# Swapping side chains on a minibinder for a saccharopine dehydrogenase domain

The target was a saccharopine dehydrogenase NADP-binding domain-containing protein from Actinomycetes.

Target sequence: MTGRIVVLGATGYTGGLVLKALLRRGVRPTVAGRNPGALAALATRSGGLDHLVVDAATPDDLKRHLGRGDVLITTVGPFERFGFPVSQAAADAGAHYIDSSGEVGFVRTLHARHHRRARETGAVMLPAFGYDYVPGILAAALAVRTARA

Starting binder: QLISGLFMYFDPEENTLVIDYYVEDSDDEDIYPVFDLNDPEEKEQAIEYLKELNADAKKNPDLAQVIRIAKILDDLFFGDDD

All structures and binding outcomes here were computed predictions, not measurements.

## F7Q and I72F

In the binder's first strand, F7 lay against the target's L110, H111, H115, M125 and P127. In its second helix, I72 touched the target's A21, L22 and R25. This mutant's affinity probably sank below the running best, at this point the starting binder.

No reliable pose emerged, and both swaps were dropped. Glutamine may have been too polar for its patch, or phenylalanine too bulky.

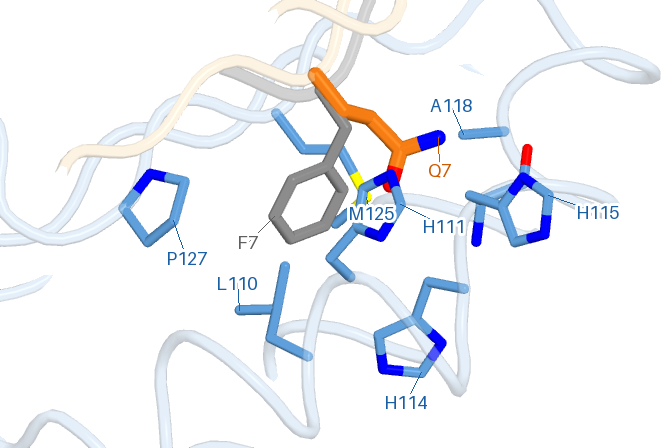
F7Q near target L110, H111, H115, M125 and P127, with the old side chain gray, the new one orange and target residues blue. These views use one predicted model apiece and draw its polar contacts as dashes; the text follows the consensus of the predictions, so the two can differ.

## F10H and D20S

The binder's F10 rested on target Y133. On the second strand, D20 hydrogen-bonded to target H111 and H115 and formed a salt bridge with R119. The predicted effect of these swaps on binding was neutral.

H10 touched Y133 and V134, while S20 held only H111. The salt bridge looked dispensable, though neither swap was kept.

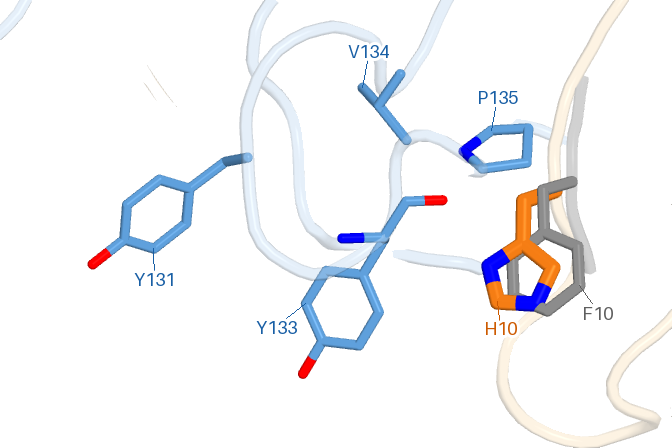
F10H beside target Y131, Y133, V134 and P135.

## M8V and F78Q

Binder M8 made a backbone hydrogen bond with target M125 and touched L126. Near the binder's tail, F78 covered target G130, Y131 and D132. With these swaps, the modelled binder ended up binding about as well as before.

V8 preserved both interactions and reached L138, plausibly because valine suits strands and backbone bonds need no particular side chain. Q78 only grazed target R145 and R148. The running best stood.

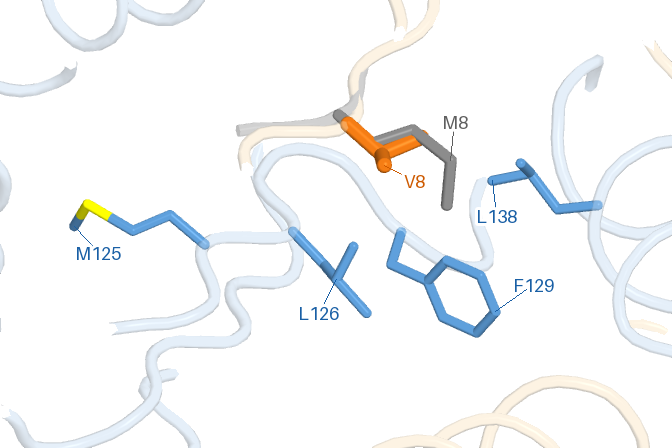
M8V among target M125, L126, F129 and L138.

## E14T and I47E

The binder's loop residue E14 brushed target R108, and I47, in the first helix, touched target I137. The mutant's predicted binding paralleled the running best.

Neither new residue held a steady contact, while binder D30 gained a salt bridge to target R116. Both positions seemed peripheral, and the swaps were set aside.

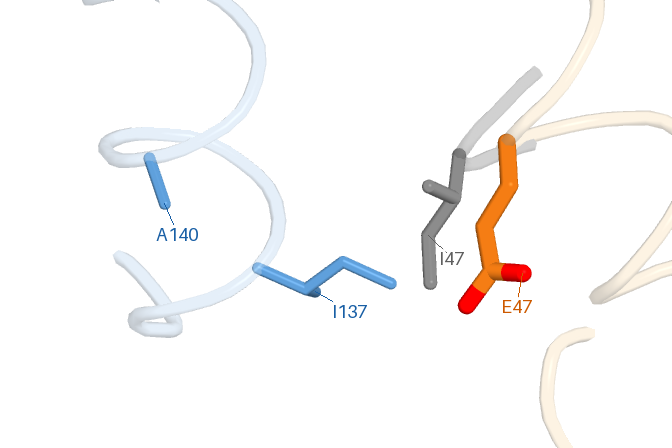
I47E near target I137 and A140.

## K51M and R68W

Binder K51 had no stable partner, and R68 hydrogen-bonded to the backbone of target R25. Under these swaps, computed binding was unaffected.

M51 met target A141, and W68 lay against R25 and V27. The added nonpolar contact may simply have offset the lost hydrogen bond. Neither swap stayed.

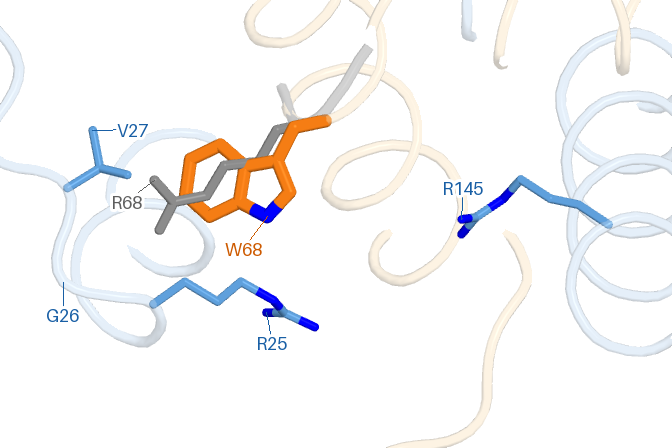
R68W alongside target R25, G26 and V27.

## F10Y and D20S

This mutant added a hydroxyl to binder F10, the neighbor of target Y133, and again shortened D20, the partner of target H111, H115 and R119. Its affinity probably stayed level with the running best.

Y10 hydrogen-bonded to the backbone of Y133 and touched V134 and P135, while S20 again retained H111. The site appeared to accept different rings without favoring one, and the pair was not adopted.

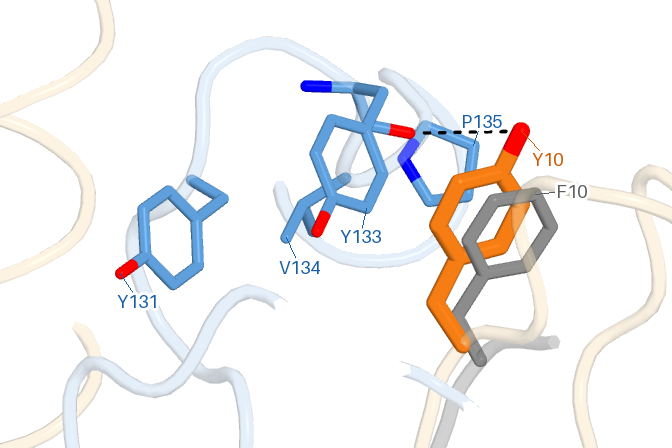
F10Y beside target Y133, V134 and P135.

## Q65L and F78Y

In the binder's second helix, Q65 touched target T2, I5 and V71 and hydrogen-bonded to the G3 backbone. F78 sat on the target's G130–D132 loop. The computed effect on binding was neutral.

L65 kept I5 and V71 but could not form the hydrogen bond. Y78 left its old contacts and bonded to the backbone of target V134. Neither original arrangement seemed essential, but the running best remained.

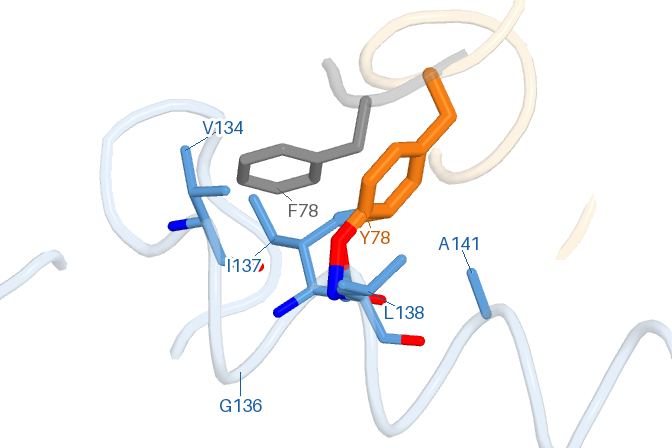
F78Y near target V134, G136 and I137, with the old binder laid onto the new pose.

## F10Y and I67K

Binder F10, next to target Y133, became tyrosine again, now paired with a swap at I67, which skimmed target L142. The binder ended up with about the same predicted binding.

This time Y10 touched only P135, so its earlier hydrogen bond was not dependable. K67 grazed target A143 and V144, probably exposed enough to tolerate a charge. Both swaps were left behind.

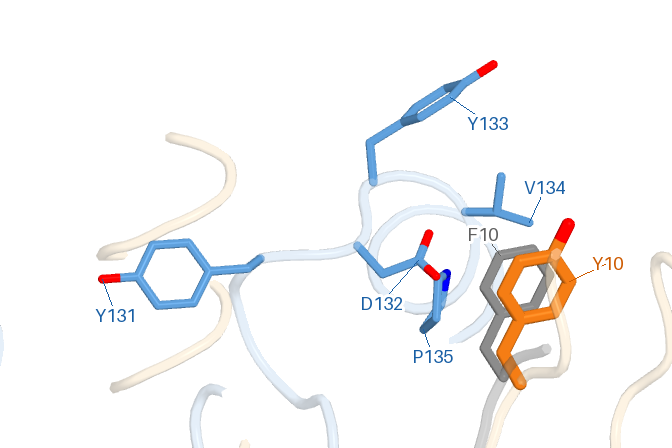
F10Y against the target loop from Y131 to P135.

## L6W and Q65I

Binder L6 touched target V124 and made a backbone bond with M125, while Q65 contacted target T2, G3, I5 and V71. In the model, this mutant's binding matched the running best.

W6 retained its contacts and added a backbone bond to target A123; I65 held only I5. Strand pairing evidently had room for a large ring, but nothing was carried forward.

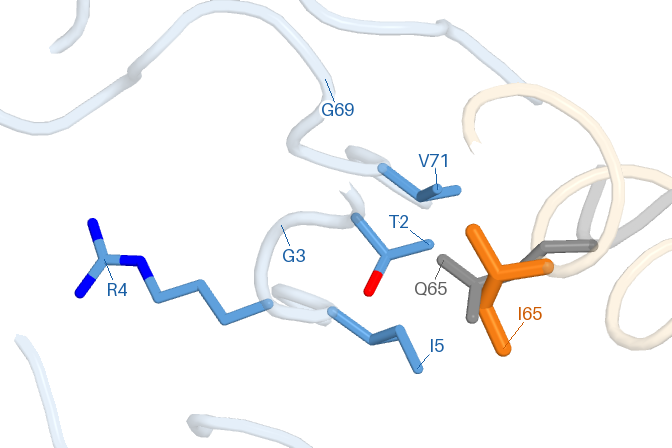
Q65I near target T2, G3, I5 and V71.

## Y9F and L50R

The binder's Y9 lay against target V107 and H111, and L50 lightly touched target I137 and A141. Under these swaps, predicted binding was worse.

F9 kept both contacts and added P127, whereas R50 found no steady partner. The contacts did not clearly explain the decline. Losing the hydroxyl or placing a charge near nonpolar residues could each have hurt, and both swaps were discarded.

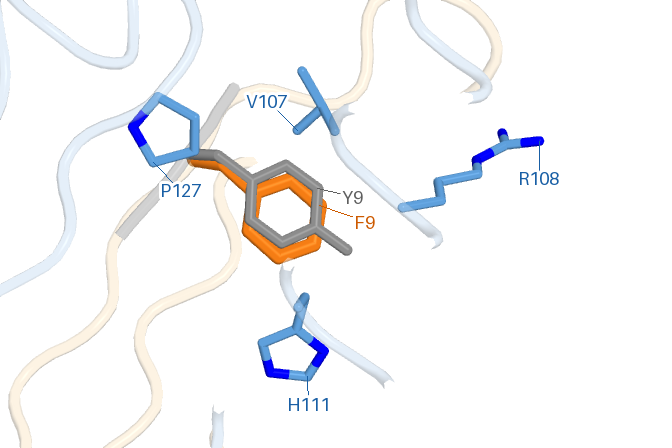
Y9F beside target V107, H111 and P127.

## I67A and D74Y

Both binder residues were marginal contacts, I67 with target L142 and D74 with target F129. The mutant's affinity probably remained level with the running best.

A67 lost touch with the target, and Y74 merely brushed I137. Trading one glancing contact for another apparently mattered little, and neither swap was retained.

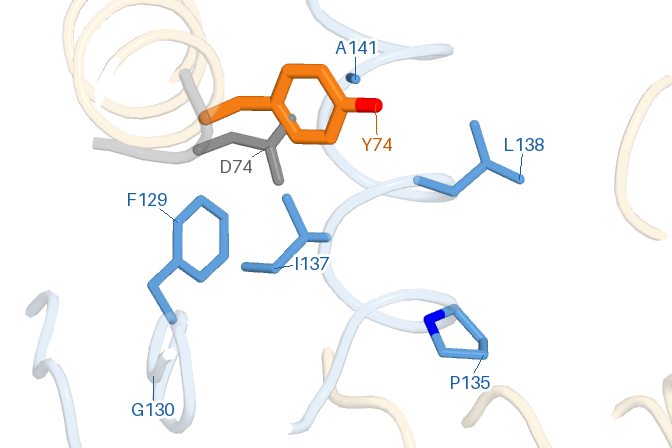
D74Y near target F129, G130 and I137.

## I72L and F78R

Binder I72 sat against target A21, L22 and R25, and F78 against target G130, Y131 and D132. The modelled effect of the pair on binding was neutral.

L72 reproduced isoleucine's contacts, as suited a similarly sized aliphatic residue. R78 only skimmed target D132, P135, G136 and A139, further suggesting that this position did not need a ring. The running best was unchanged.

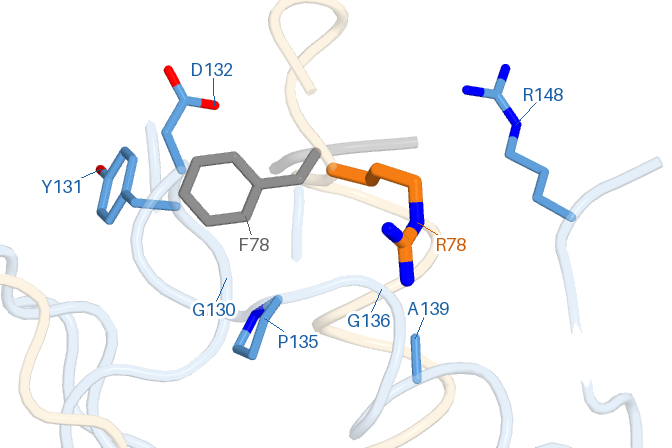
F78R near target G130, D132, P135, G136 and A139.

## L63P and I67V

Early in the binder's second helix, L63 touched target V124, and a turn later I67 grazed target L142. With these swaps, the binder was predicted to bind worse.

P63 lost V124, although V67 settled against L142. Since position 67 had tolerated lysine and alanine, proline was the likelier cause: it removed a nonpolar contact and may have strained the helix. Both swaps were dropped.

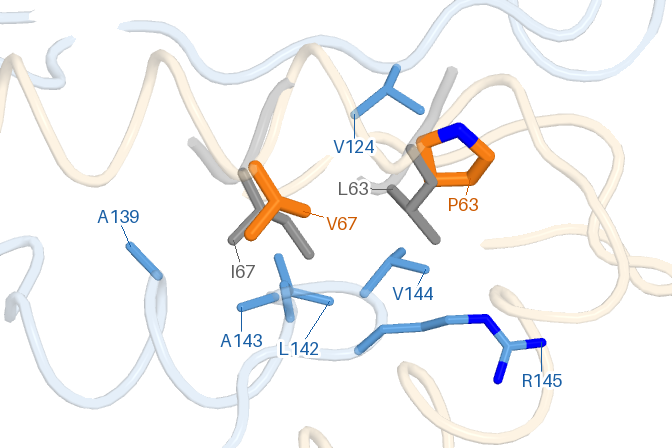
L63P and I67V with target V124, L142 and A143.

## K58Q and A64E

Neither K58, in the binder's first helix, nor A64, in its second, touched the target consistently. The mutant's computed binding paralleled the running best.

Q58 and E64 also stayed out of contact, which probably explained why the shift toward negative charge made little difference. They were not kept.

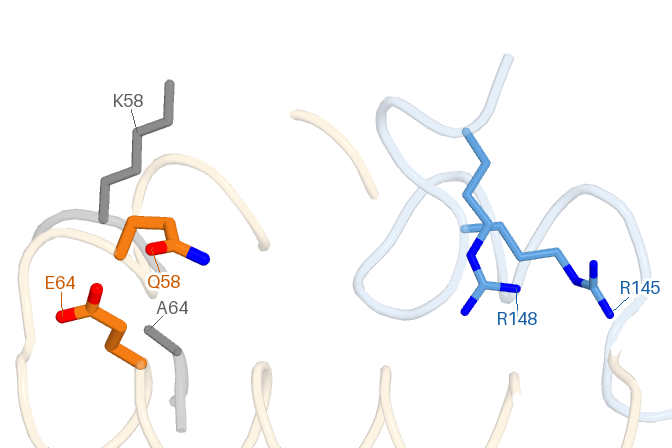
K58Q and A64E with target R145 and R148.

## G5S and L63F

Binder G5, in the first strand, barely reached target R119, G122 and A123, while L63 rested on target V124. Under these swaps, predicted binding was better, and the mutant became the running best.

S5 sat against G122, and F63 spanned H96 as well as V124. Binder D62 also gained a backbone hydrogen bond to H96. The ring may have filled this surface more fully, and serine may have steadied the strand, but their contributions were not separated.

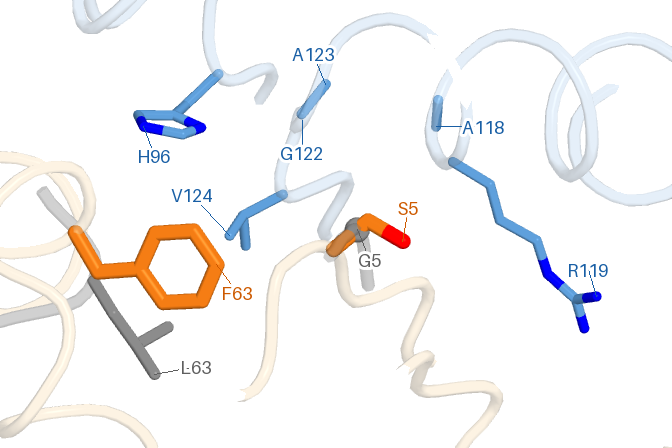
G5S and L63F near target H96, G122, A123 and V124.

## Y22F and F63I

On the binder's second strand, Y22 leaned on target R119, and the new F63 covered target H96 and V124. This mutant's affinity probably fell below the running best.

F22 still touched R119, but I63 reached only V124, and the backbone bonds from binder D62 to target H96 and binder L6 to target A123 disappeared. That fitted a preference for a ring at 63, though the missing hydroxyl at 22 could also have counted. The running best kept Y22 and F63.

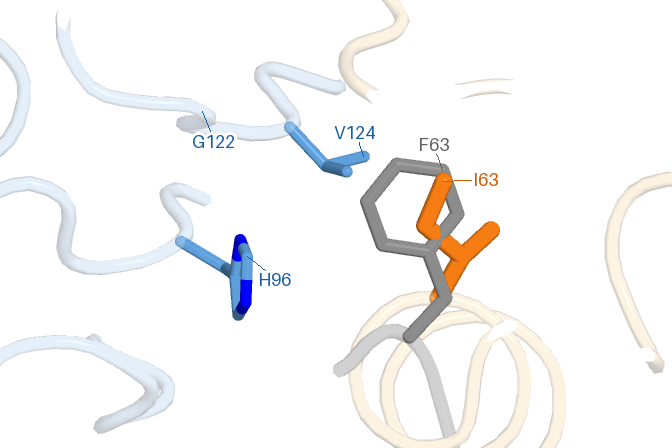
F63I beside target H96, G122 and V124.

## Y9W and K71V

Binder Y9 now touched target V107, H111 and P127, while binder K71 had no steady contact. The predicted effect of these swaps on binding was negative.

W9 kept the same partners, and the binder's V71 met target A143. However, binder S5 lost target G122, and L6 lost its backbone bond to A123. The larger ring may have nudged the strand, and like phenylalanine it lacked tyrosine's hydroxyl, but K71V could not be ruled out. Neither swap stayed.

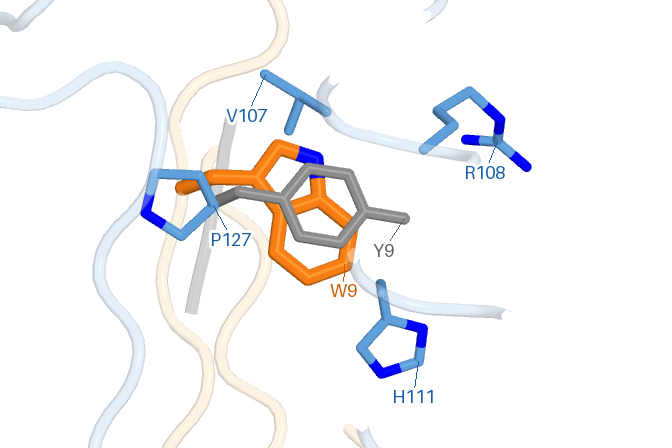
Y9W beside target V107, H111 and P127.

## F7I and D30E

Binder F7 lay against target L110, H111, M125 and P127, and the loop residue D30 formed a salt bridge with target R119. The modelled binder ended up binding better, making this mutant the running best.

I7 touched H111, H115 and M125, and the longer E30 hydrogen-bonded to H115. Binder Y9 gained a hydrogen bond to H111, while D20 lost its bridge to R119. A compact, strand-favoring side chain that stayed nonpolar, unlike glutamine, may have let its neighbors settle around the histidines. Either swap could have supplied the gain.

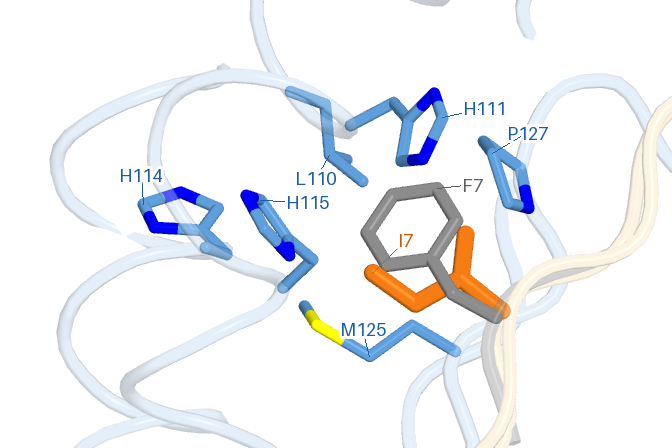
F7I among target L110, H111, H115, M125 and P127.

## I69V and A70M

Binder I69 nestled among target I5, L22, V27, V71, I73 and I98, and A70 touched target F129. The mutant's predicted binding was on a par with the running best.

V69 no longer reached L22 or V27, while M70 added L126. Shrinking one nonpolar residue and enlarging its neighbor may have balanced out. Neither swap was kept.

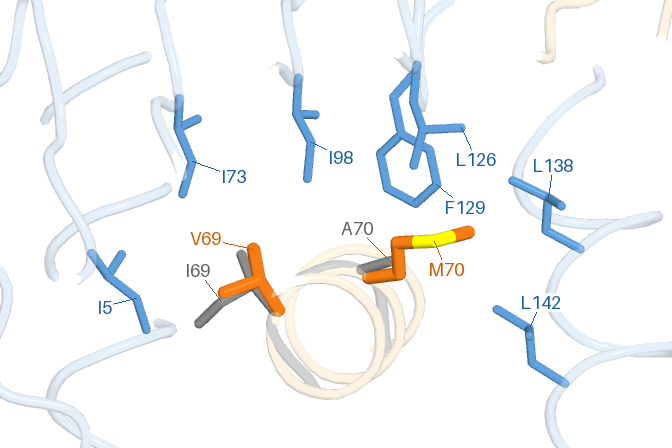
I69V and A70M among target I5, I73, I98, L126 and F129.

## The final design

The overall best carried G5S, F7I, D30E and L63F, and its predicted binding was far better than the starting binder's.

Final binder: QLISSLIMYFDPEENTLVIDYYVEDSDDEEIYPVFDLNDPEEKEQAIEYLKELNADAKKNPDFAQVIRIAKILDDLFFGDDD

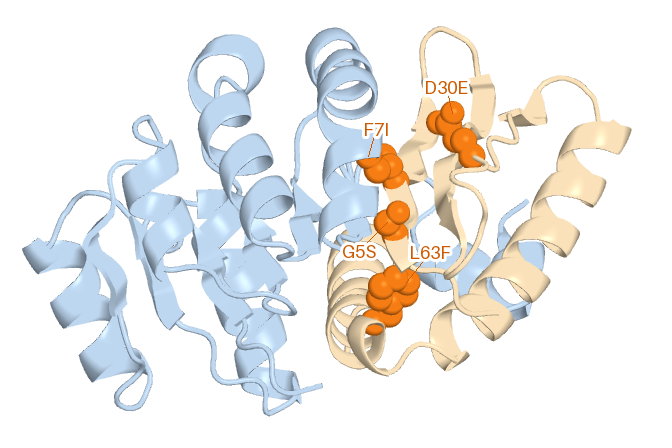
The whole final complex, with the target pale blue, the binder pale orange and side chains that differ from the start as orange spheres.

## What this target wants

The predictions favored a binder strand whose backbone, at positions 6 and 8, paired with target A123 and M125. Along that strand, they favored serine at 5, a compact nonpolar residue at 7 and tyrosine at 9. Around it, binder D20, Y22 and E30 offered hydrogen bonds to target H111 and H115, while the acidic D11, E13 and D28 met target R108 and R119.

The other main surface was the binder's second helix. There the models favored an aromatic ring at 63, across target H96 and V124, and used aliphatic residues at 66, 69, 72, 73 and 76 to cover the nonpolar patch around target I5, V18, L22, I73 and I98. Positions 10, 65 and 78 accepted varied side chains, and added contacts alone often brought no predicted gain.

The computed results argued against proline or isoleucine at 63, replacing Y9 with phenylalanine or tryptophan, and combining glutamine at 7 with phenylalanine at 72. Because every mutant carried two swaps, each of these preferences remained an inference.